The binder covered a patch of the CysO-cysteine peptidase from Actinomycetota that ran from a helix, where leucine and tryptophan lay among charged side chains, to a neighbouring stretch of helix and loop bearing serine and tyrosine. A 94-residue minibinder, it met this surface mainly through its β-strands and their connecting loops.

Target sequence: MLVIRADLVEAMVAHARADHPDEACGVIAGPEGSDRPERFIAMINAERSPTFYRFDSGEQLKVWRAMDDADETPVVIYHSHTATEAYPSRTDVSYASEPYAHYVLISTRDPEQHELRSYRIVDGEVTEEPVRIVDAYENA

Starting binder sequence: QKKHGVILNVELFKKPSLLQLQLKTPKRKKLAIDEDGFLLIQGPGFTIKERVKKKKQTFTYTLTESKYEALKEIVETFSETLKKNGIKITLNKQ

Here is the predicted structure of the unmutated complex.
């Protein structure tokens, strides 16, 4: 299950809508081991494409370095689809590099409504998970 | 799936400069290192991040055969470019 703050969901959706008809992408960092998305990082889609995304290599290195410096991991990796459902393509699955991340897909194919779904992608296997949107995280 | 012990050996012959290497096909196999020795290697189902702070350093992983083969392909493909930039990276399978 992905537990995520509403403001982070709104940020992902806003980015996806702003970049439509190109795919948007980014990460949400959180403390290592926490499974808690905390810090939103919109990223450049190096493909500038309605059908594929790729992180800009220089930006990705800087962002991963910064997370490592702060003892953070990419808790959420997100991207958008502009013409298809919120489900990872075979290409997305084959090259997912973060098995502990939540892979969030946002479909902007409907201009009035969006779809947002979360997946685990482990060793090529896709499992959809529930998304629980909260206003604030509980102290557990 | 069978998992293997894998040793990544890194040797720096000079202070590294920013280097970003990517296979053109598939585009998601990458190796990058920055001037501070932050090493990032990405492939299918894995991300390796390490701080190379010494002239010779080793890192150990437990990888499936497919992840080992992907890592091996990345390292071998870029070995000459790395060497030209003062970096030697090799793998040992335990």
């Amino acid at each position: 299950m992905l537990v995520i703050r509403a403001d982070l969901v709104e940020a992902m959706v806003a980015h996806a809508r702003a970049d439509h008809p190109d795919e948007a992408c980014g990460v949400i960092a959180g403390p290592e081991g926490s499974d808690r998305p905390e810090r939103f990082i919109a990223m450049i889609n190096a493909e500038r494409s309605p059908t594929f995304y790729r992180f800009d290599s220089g930006e990705q290195l800087k962002v991963w370095r910064a997370m490592d410096d702060a003892d953070e991991t990419p808790v959420v990796i997100y991207h958008s689809h502009t013409a298809t459902e919120a489900y990872p393509s075979r290409t997305d699955v084959s090259y997912a590099s973060e098995p502990y991340a939540h892979y969030v897909l946002i479909s902007t194919r409907d201009p009035e409504q969006h779809e947002l779904r979360s997946y685990r992608i482990v060793d090529g296997e896709v499992t959809e998970e529930p998304v629980r949107i909260v206003d604030a995280y509980e102290n557990a | 799936q069978k998992k293997h012990g894998v040793i990544l050996n890194v040797e720096l012959f000079k202070k590294p400069s920013l280097l970003q290497l990517q296979l053109k096909t598939p585009k998601r196999k990458k190796l990058a290192i920055d001037e501070d020795g932050f090493l990032l290697i990405q492939g299918p189902g894995f991300t390796i991040k390490e701080r190379v702070k010494k002239k010779k350093q080793t890192f150990t992983y437990t990888l499936t055969e497919s992840k080992y083969e992907a890592l091996k392909e990345i390292v071998e493909t870029f070995s000459e470019t790395l060497k030209k930039n003062g970096i030697k990276i090799t793998l040992n399978k335990q």

All structures and effects on binding described here came from computation, not experiment. Each trial made one or two swaps in the parent sequence, meaning the best design up to that point, and swaps were carried forward only where stated.

## Trial 1: F46Q

Binder Phe46, in strand 5, only grazed target Ser97. Predicted affinity for the F46Q variant went down. Gln46 formed a backbone hydrogen bond with Ser97, and binder Gln42 and Thr47 gained bonds to that serine while binder Gly43 lost one. These contacts did not explain the decline; the aromatic ring may have supported the binder's own fold.

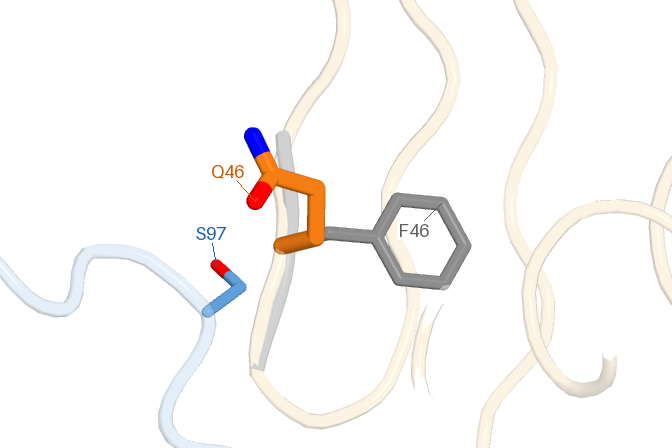
F46Q beside target Ser97, with the old side chain in gray, the new one in orange and the target in blue. In every panel, a dashed line is a polar contact in that particular model; only those that persist from model to model count as bonds in the text.

## Trial 2: Q22I and D36N

Binder Gln22, in strand 2, lay at the fringe of target Arg54 and Ser57, while binder Asp36, in a loop, formed a salt bridge with target Arg65. Carrying Q22I and D36N, the binder was predicted to bind far less well than the parent sequence. It could not be placed reliably on the target. Neutralizing the aspartate was a plausible cause, but the two swaps were not separated.

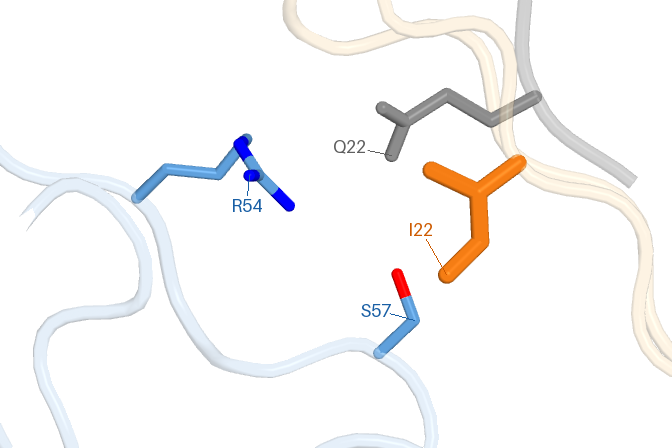
Q22I with target Arg54 and Ser57, the variant overlaid on the parent's pose.

## Trial 3: F38V

Binder Phe38, in strand 4, rested against Leu61, Trp64, Arg65 and Asp68 of the target helix. The computed effect of F38V on affinity was strongly detrimental, and no dependable model of the complex emerged. Valine, although hydrophobic and well suited to a strand, was probably too short to span successive helical turns as the ring had.

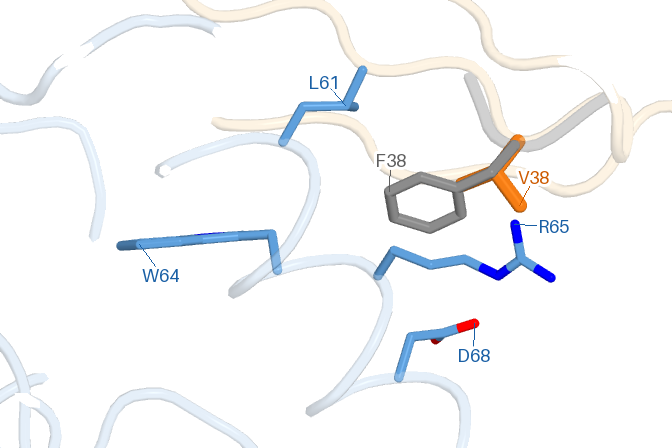
F38V with target Leu61, Trp64, Arg65 and Asp68, the variant overlaid on the parent's pose.

## Trial 4: R51K

Binder Arg51, in strand 5, formed salt bridges with target Asp68 and Asp69, close to the like charge of target Arg65. Predicted affinity fell with R51K. Lysine kept both bridges and no longer approached Arg65, so the contacts offered no clear explanation. Arginine's broad guanidinium group may have engaged the paired carboxylates better than a single amine could.

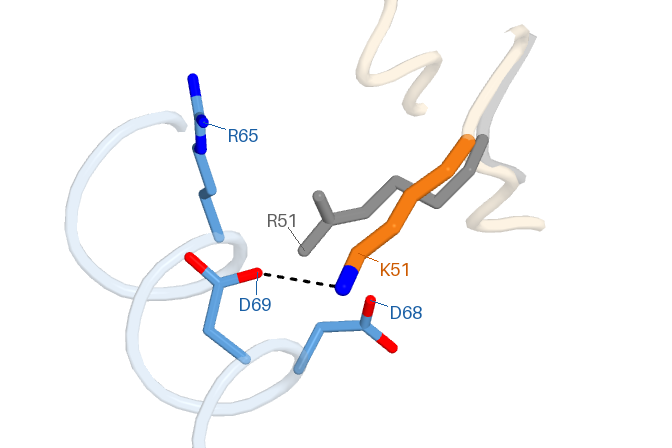
R51K with target Arg65, Asp68 and Asp69.

## Trial 5: R28I

Arg28, in a binder loop, leaned against target Tyr95. With R28I, modelled binding improved, and the swap entered the parent sequence. Ile28 retained the tyrosine contact and added a backbone hydrogen bond with target Ser94, while the backbone of binder Thr25 bonded to Tyr95. The compact, β-branched side chain may have settled the loop into a shape that allowed these bonds.

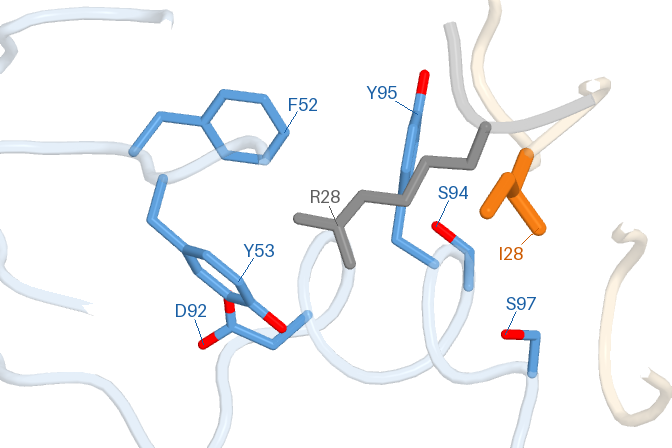
R28I amid target residues including Tyr53, Ser94, Tyr95 and Ser97.

## Trial 6: Q22R

Binder Gln22 now made a hydrogen bond to target Ser57. The expected effect of Q22R on affinity was detrimental. Arg22 preserved that bond but lay against target Arg54, bringing two positive charges together, and binder Thr25 and Ile28 lost their backbone bonds to the target. Charge repulsion probably unsettled the adjoining loop.

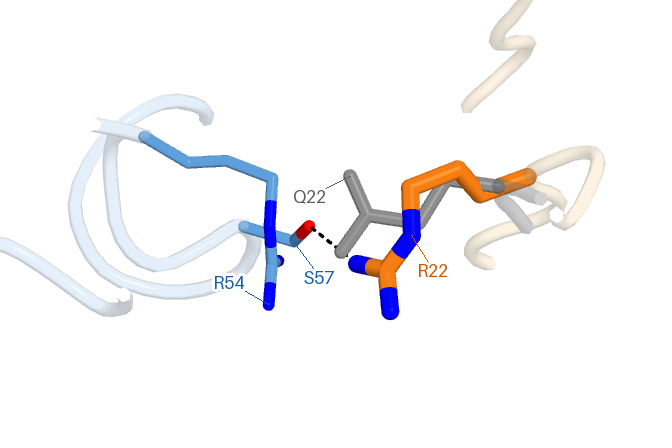
Q22R with target Arg54 and Ser57.

## Trial 7: P26M and F38Q

Pro26, in a binder loop, bonded through its backbone to target Ser94, and binder Phe38 covered the target helix around Trp64. Predicted affinity for the variant with P26M and F38Q dropped sharply. Met26 kept the backbone bond, whereas Gln38 touched target Leu61 and Arg65 but no longer Trp64 or Asp68. Loss of the ring was the likelier cause, given F38V, although replacing the rigid proline could have contributed.

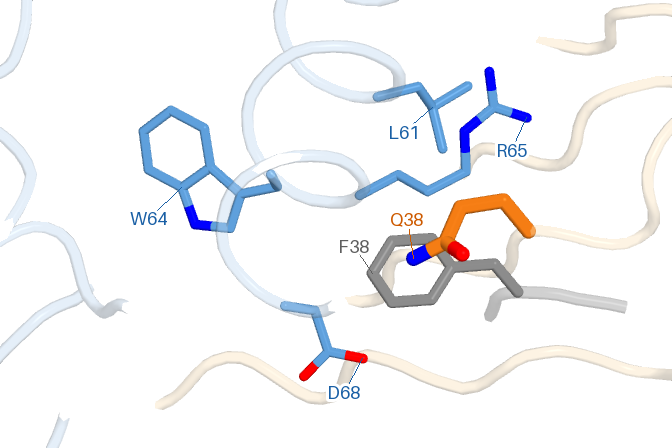
F38Q with target Leu61, Trp64, Arg65 and Asp68.

## Trial 8: T47Q and K49D

In strand 5, binder Thr47 hydrogen-bonded to target Ser97 and Glu98, and binder Lys49 formed a salt bridge with target Asp68. Carrying T47Q and K49D, the binder was severely impaired in predicted binding. Its position on the target became uncertain. Aspartate would have faced another negative charge, and glutamine may have been too long to reproduce threonine's bonds, but neither swap was tested alone.

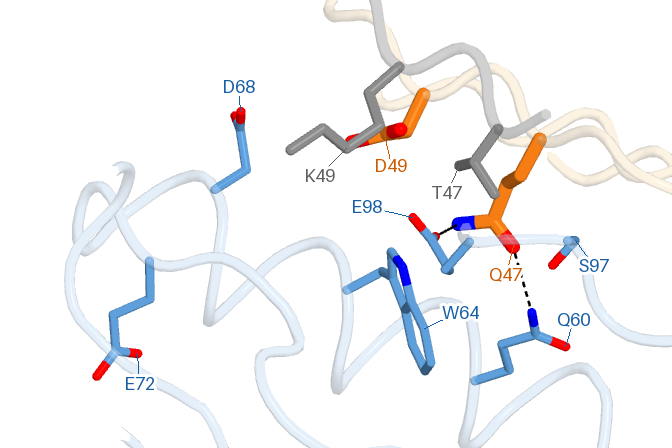
T47Q and K49D with target residues including Trp64, Asp68, Ser97 and Glu98.

## Trial 9: T25V

Thr25, in a binder loop, made a backbone hydrogen bond to target Tyr95. T25V, which exchanged a hydroxyl for a methyl group, was highly detrimental to computed affinity. Val25 lost the bond and scarcely reached Tyr95, and binder Gln20 shifted its hydrogen bond from the backbone of target Gly58 to that of Ser57. Since threonine and valine are similar in size, the hydroxyl may have helped to hold the loop in shape.

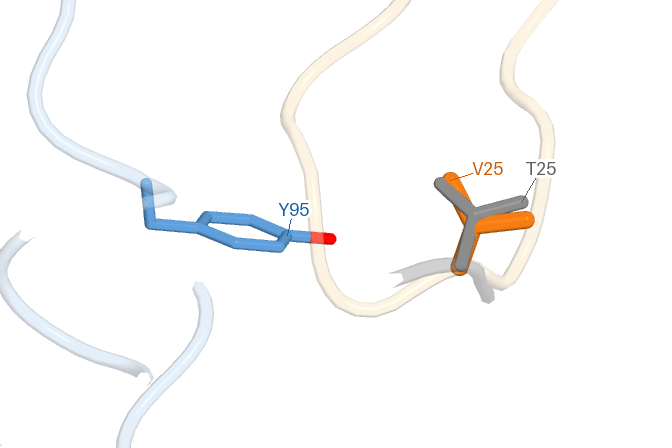
T25V beside target Tyr95.

## Trial 10: K27S

Binder Lys27, in the same loop, made only glancing contact with target Ser94 and Tyr95. Predicted affinity for the K27S variant stayed about the same, and the swap was not kept. Ser27 settled against Ser94, but neither this contact nor the lysine's charge appeared to matter much.

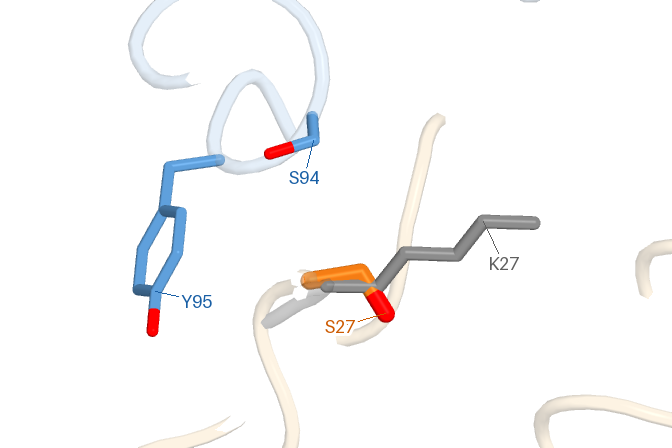
K27S with target Ser94 and Tyr95.

## Trial 11: A32L

Binder Ala32, in strand 3, touched target Leu61. With A32L, the binder was greatly improved in modelled binding, and this variant became the parent sequence. Leu32 reached both Ser57 and Leu61 of the target. Nearby, binder Asp34 gained contact with Leu61, and binder Leu40 traded Leu61 for target Gln60. The larger hydrophobic side chain probably filled space that alanine had left open against the helix.

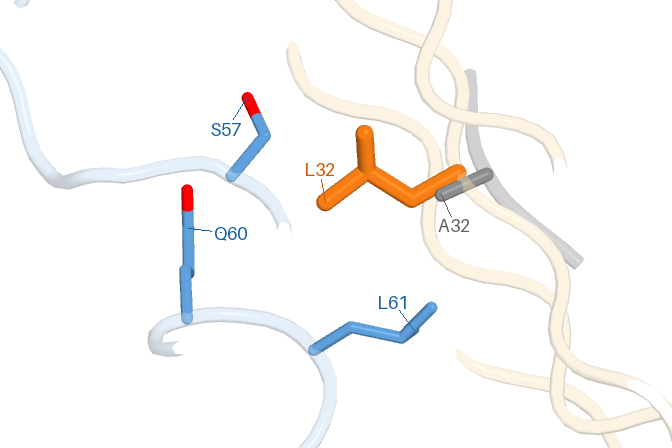
A32L with target Ser57, Gln60 and Leu61.

## Trial 12: I28K

Binder Ile28 lay against target Tyr95 and shared a backbone hydrogen bond with target Ser94. The predicted effect of I28K on affinity was strongly detrimental. Lys28 still touched Tyr95, but the backbone bonds from binder positions 25 and 28 disappeared, and binder Lys27 approached the positive target Arg54. Like arginine before it, a long, flexible cation seemed to organize this loop less well than isoleucine.

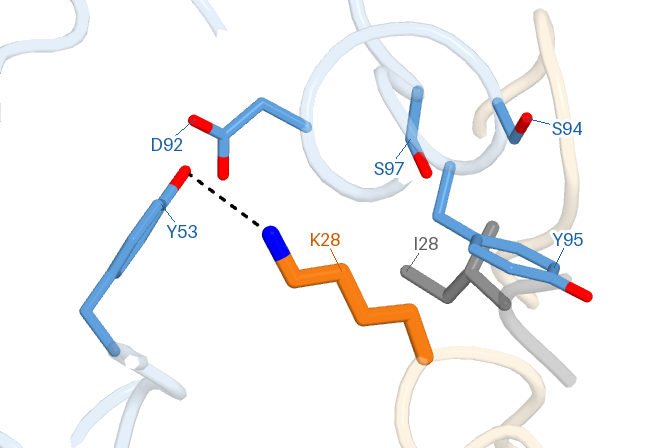
I28K with target Tyr53, Asp92, Ser94, Tyr95 and Ser97.

## Trial 13: L40E

Binder Leu40, in strand 4, nestled against target Gln60 and Trp64. Predicted affinity for the L40E variant fell steeply, and the modelling yielded no trustworthy bound arrangement. Glutamate probably removed hydrophobic cover from the tryptophan while introducing a charge that was costly to bury.

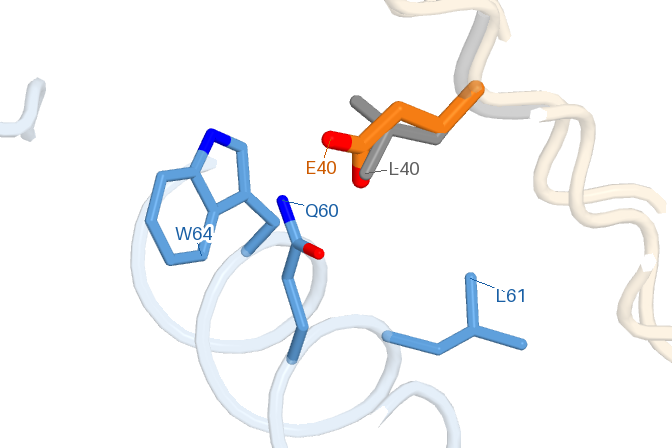
L40E with target Gln60, Leu61 and Trp64, the variant overlaid on the parent's pose.

## Trial 14: D34Y

Binder Asp34, in strand 3, touched target Leu61 and formed a salt bridge with target Arg65. Carrying D34Y, the binder was expected to bind much more weakly than the parent sequence. Tyr34 found no lasting partner, and binder Ile28 lost its hold on target Ser94 and Tyr95, which met binder Lys27 and Lys29 instead. Losing the charge pair, adding bulk, or both may have shifted the binder on the target.

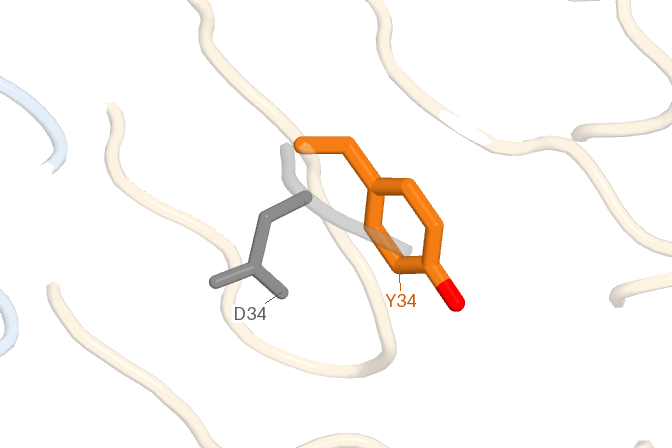
D34Y with the parent overlaid on the variant's pose and no target residue near enough to draw.

## Trial 15: F46H

In the current parent sequence, binder Phe46 shared a backbone hydrogen bond with target Ser97. The computed effect of F46H on affinity was detrimental. His46 made the same bond, leaving the decline unexplained by contacts. Together with F46Q, this suggested that phenylalanine's hydrophobicity mattered, perhaps by steadying strand 5 within the binder.

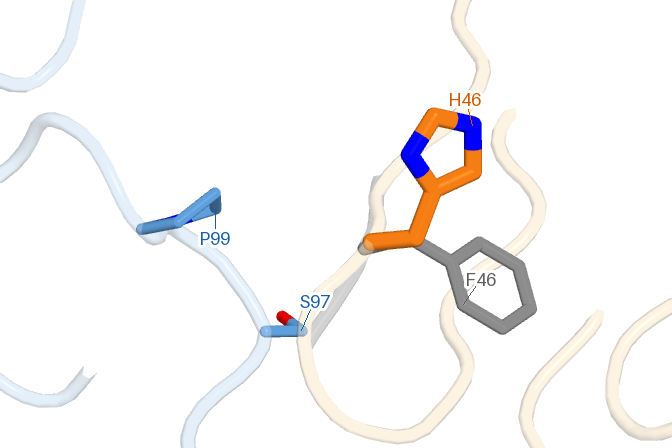
F46H with target Ser97 and Pro99.

## Trial 16: F38L

Binder Phe38 still contacted target Leu61, Trp64, Arg65 and Asp68. Predicted affinity for the F38L variant went far down, and its placement on the target was unresolved. Leucine came closer to phenylalanine in size than valine had, so the site appeared to need the reach and flat face of the ring as well as hydrophobicity.

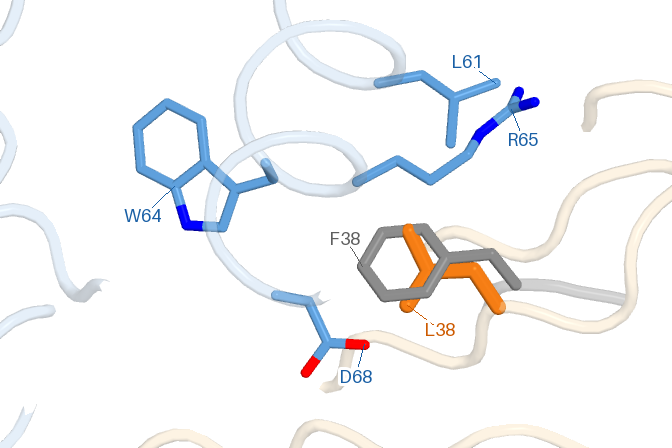
F38L with target Leu61, Trp64, Arg65 and Asp68.

## Trial 17: Q20I and Q22E

In strand 2, binder Gln20 touched target Ser57 and bonded to the backbone of target Gly58, while binder Gln22 bonded to Ser57. With Q20I and Q22E, predicted binding improved, and both swaps joined the parent sequence. Ile20 stayed against Ser57 without the Gly58 bond. Glu22 kept its Ser57 bond and added a salt bridge with target Arg54, and binder Lys30 also gained a bond to Ser57. Charge complementarity fitted the opposite result for Q22R, although the gain could not be assigned to either swap alone.

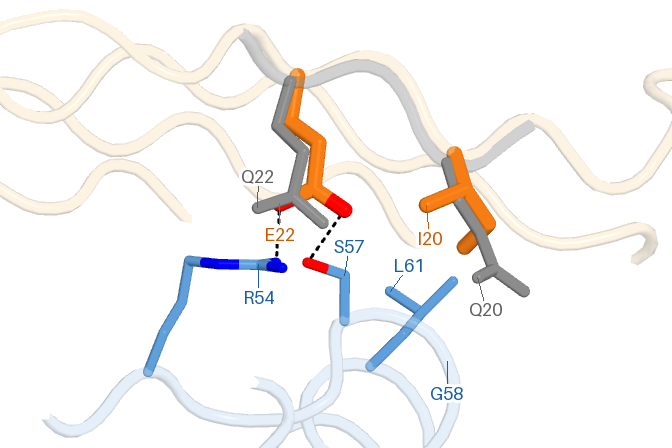
Q20I and Q22E with target Arg54, Ser57, Gly58 and Leu61.

## Trial 18: G43A

Binder Gly43, in strand 4, only brushed target Ala96 and Ser97. Essentially no effect on affinity was expected from G43A, and the parent sequence kept glycine. Ala43 remained just as peripheral, suggesting that there was room for a methyl group but little for it to engage.

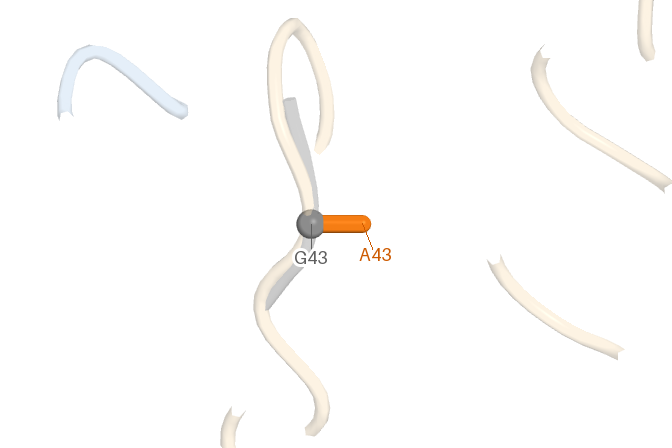
G43A, with no target residue near enough to draw.

## Trial 19: K24Y and K67Y

Lys24, in a binder loop, formed a salt bridge with target Glu47 while lying near target Arg54, and binder Lys67, in helix 1, paired with target Asp123. Predicted affinity went down with K24Y and K67Y. Tyr24 rested against target Tyr95, Tyr67 made no persistent contact, and binder Thr25 and Ile28 lost their backbone bonds to the target. The aromatic contact apparently did not offset the lost bridges and bonds, though each swap's share remained unknown.

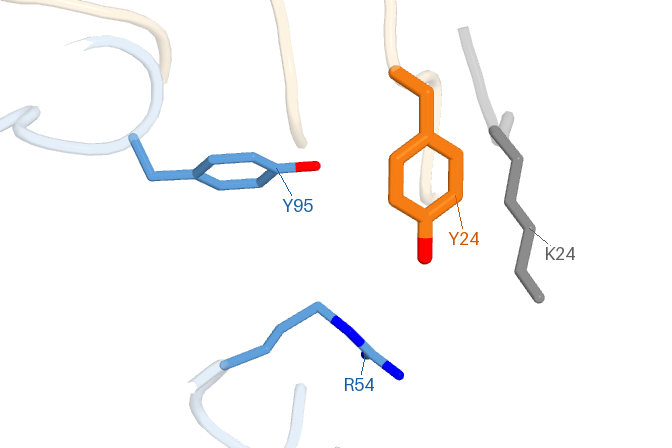
K24Y with target Arg54 and Tyr95, the parent overlaid on the variant's pose.

## What the predictions favored

The best design overall came from trial 17 and carried Q20I, Q22E, R28I and A32L. It was predicted to bind far better than the starting design, and its interface was modelled with confidence.

Final binder sequence: QKKHGVILNVELFKKPSLLILELKTPKIKKLLIDEDGFLLIQGPGFTIKERVKKKKQTFTYTLTESKYEALKEIVETFSETLKKNGIKITLNKQ

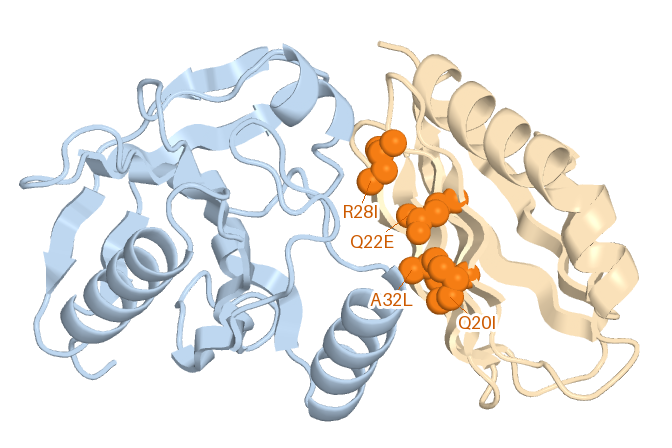
The whole final complex, with the target in pale blue, the binder in pale orange and side chains that differ from the start as orange spheres.

The predictions favored a hydrophobic centre over the target helix from Ser57 to Asp68, with the aromatic ring of binder Phe38 supported by leucines at positions 32 and 40. Around it, they favored matched charges: binder Asp34 and Asp36 facing target Arg65, binder Glu22 facing target Arg54, and binder Lys49 and Arg51 facing the target's Asp68 and Asp69 patch. Binder Lys24 and Lys67 added outlying salt bridges. Among these charged residues, only Asp34 and Arg51 were supported by direct single-swap comparisons.

Along target Ser94 to Glu98, the preferred designs relied largely on backbone hydrogen bonds, with β-branched Thr25 and Ile28 in the binder loop and hydrophobic Phe46 beside Thr47 in strand 5. Binder positions 27 and 43 tolerated the small side chains tried. The changes to avoid in the binder, according to the predictions, were a non-aromatic residue at 38, an acid at 40, a positive charge at 22 or 28, a bulky aromatic at 34, a polar residue at 46, lysine at 51 and loss of the hydroxyl at 25.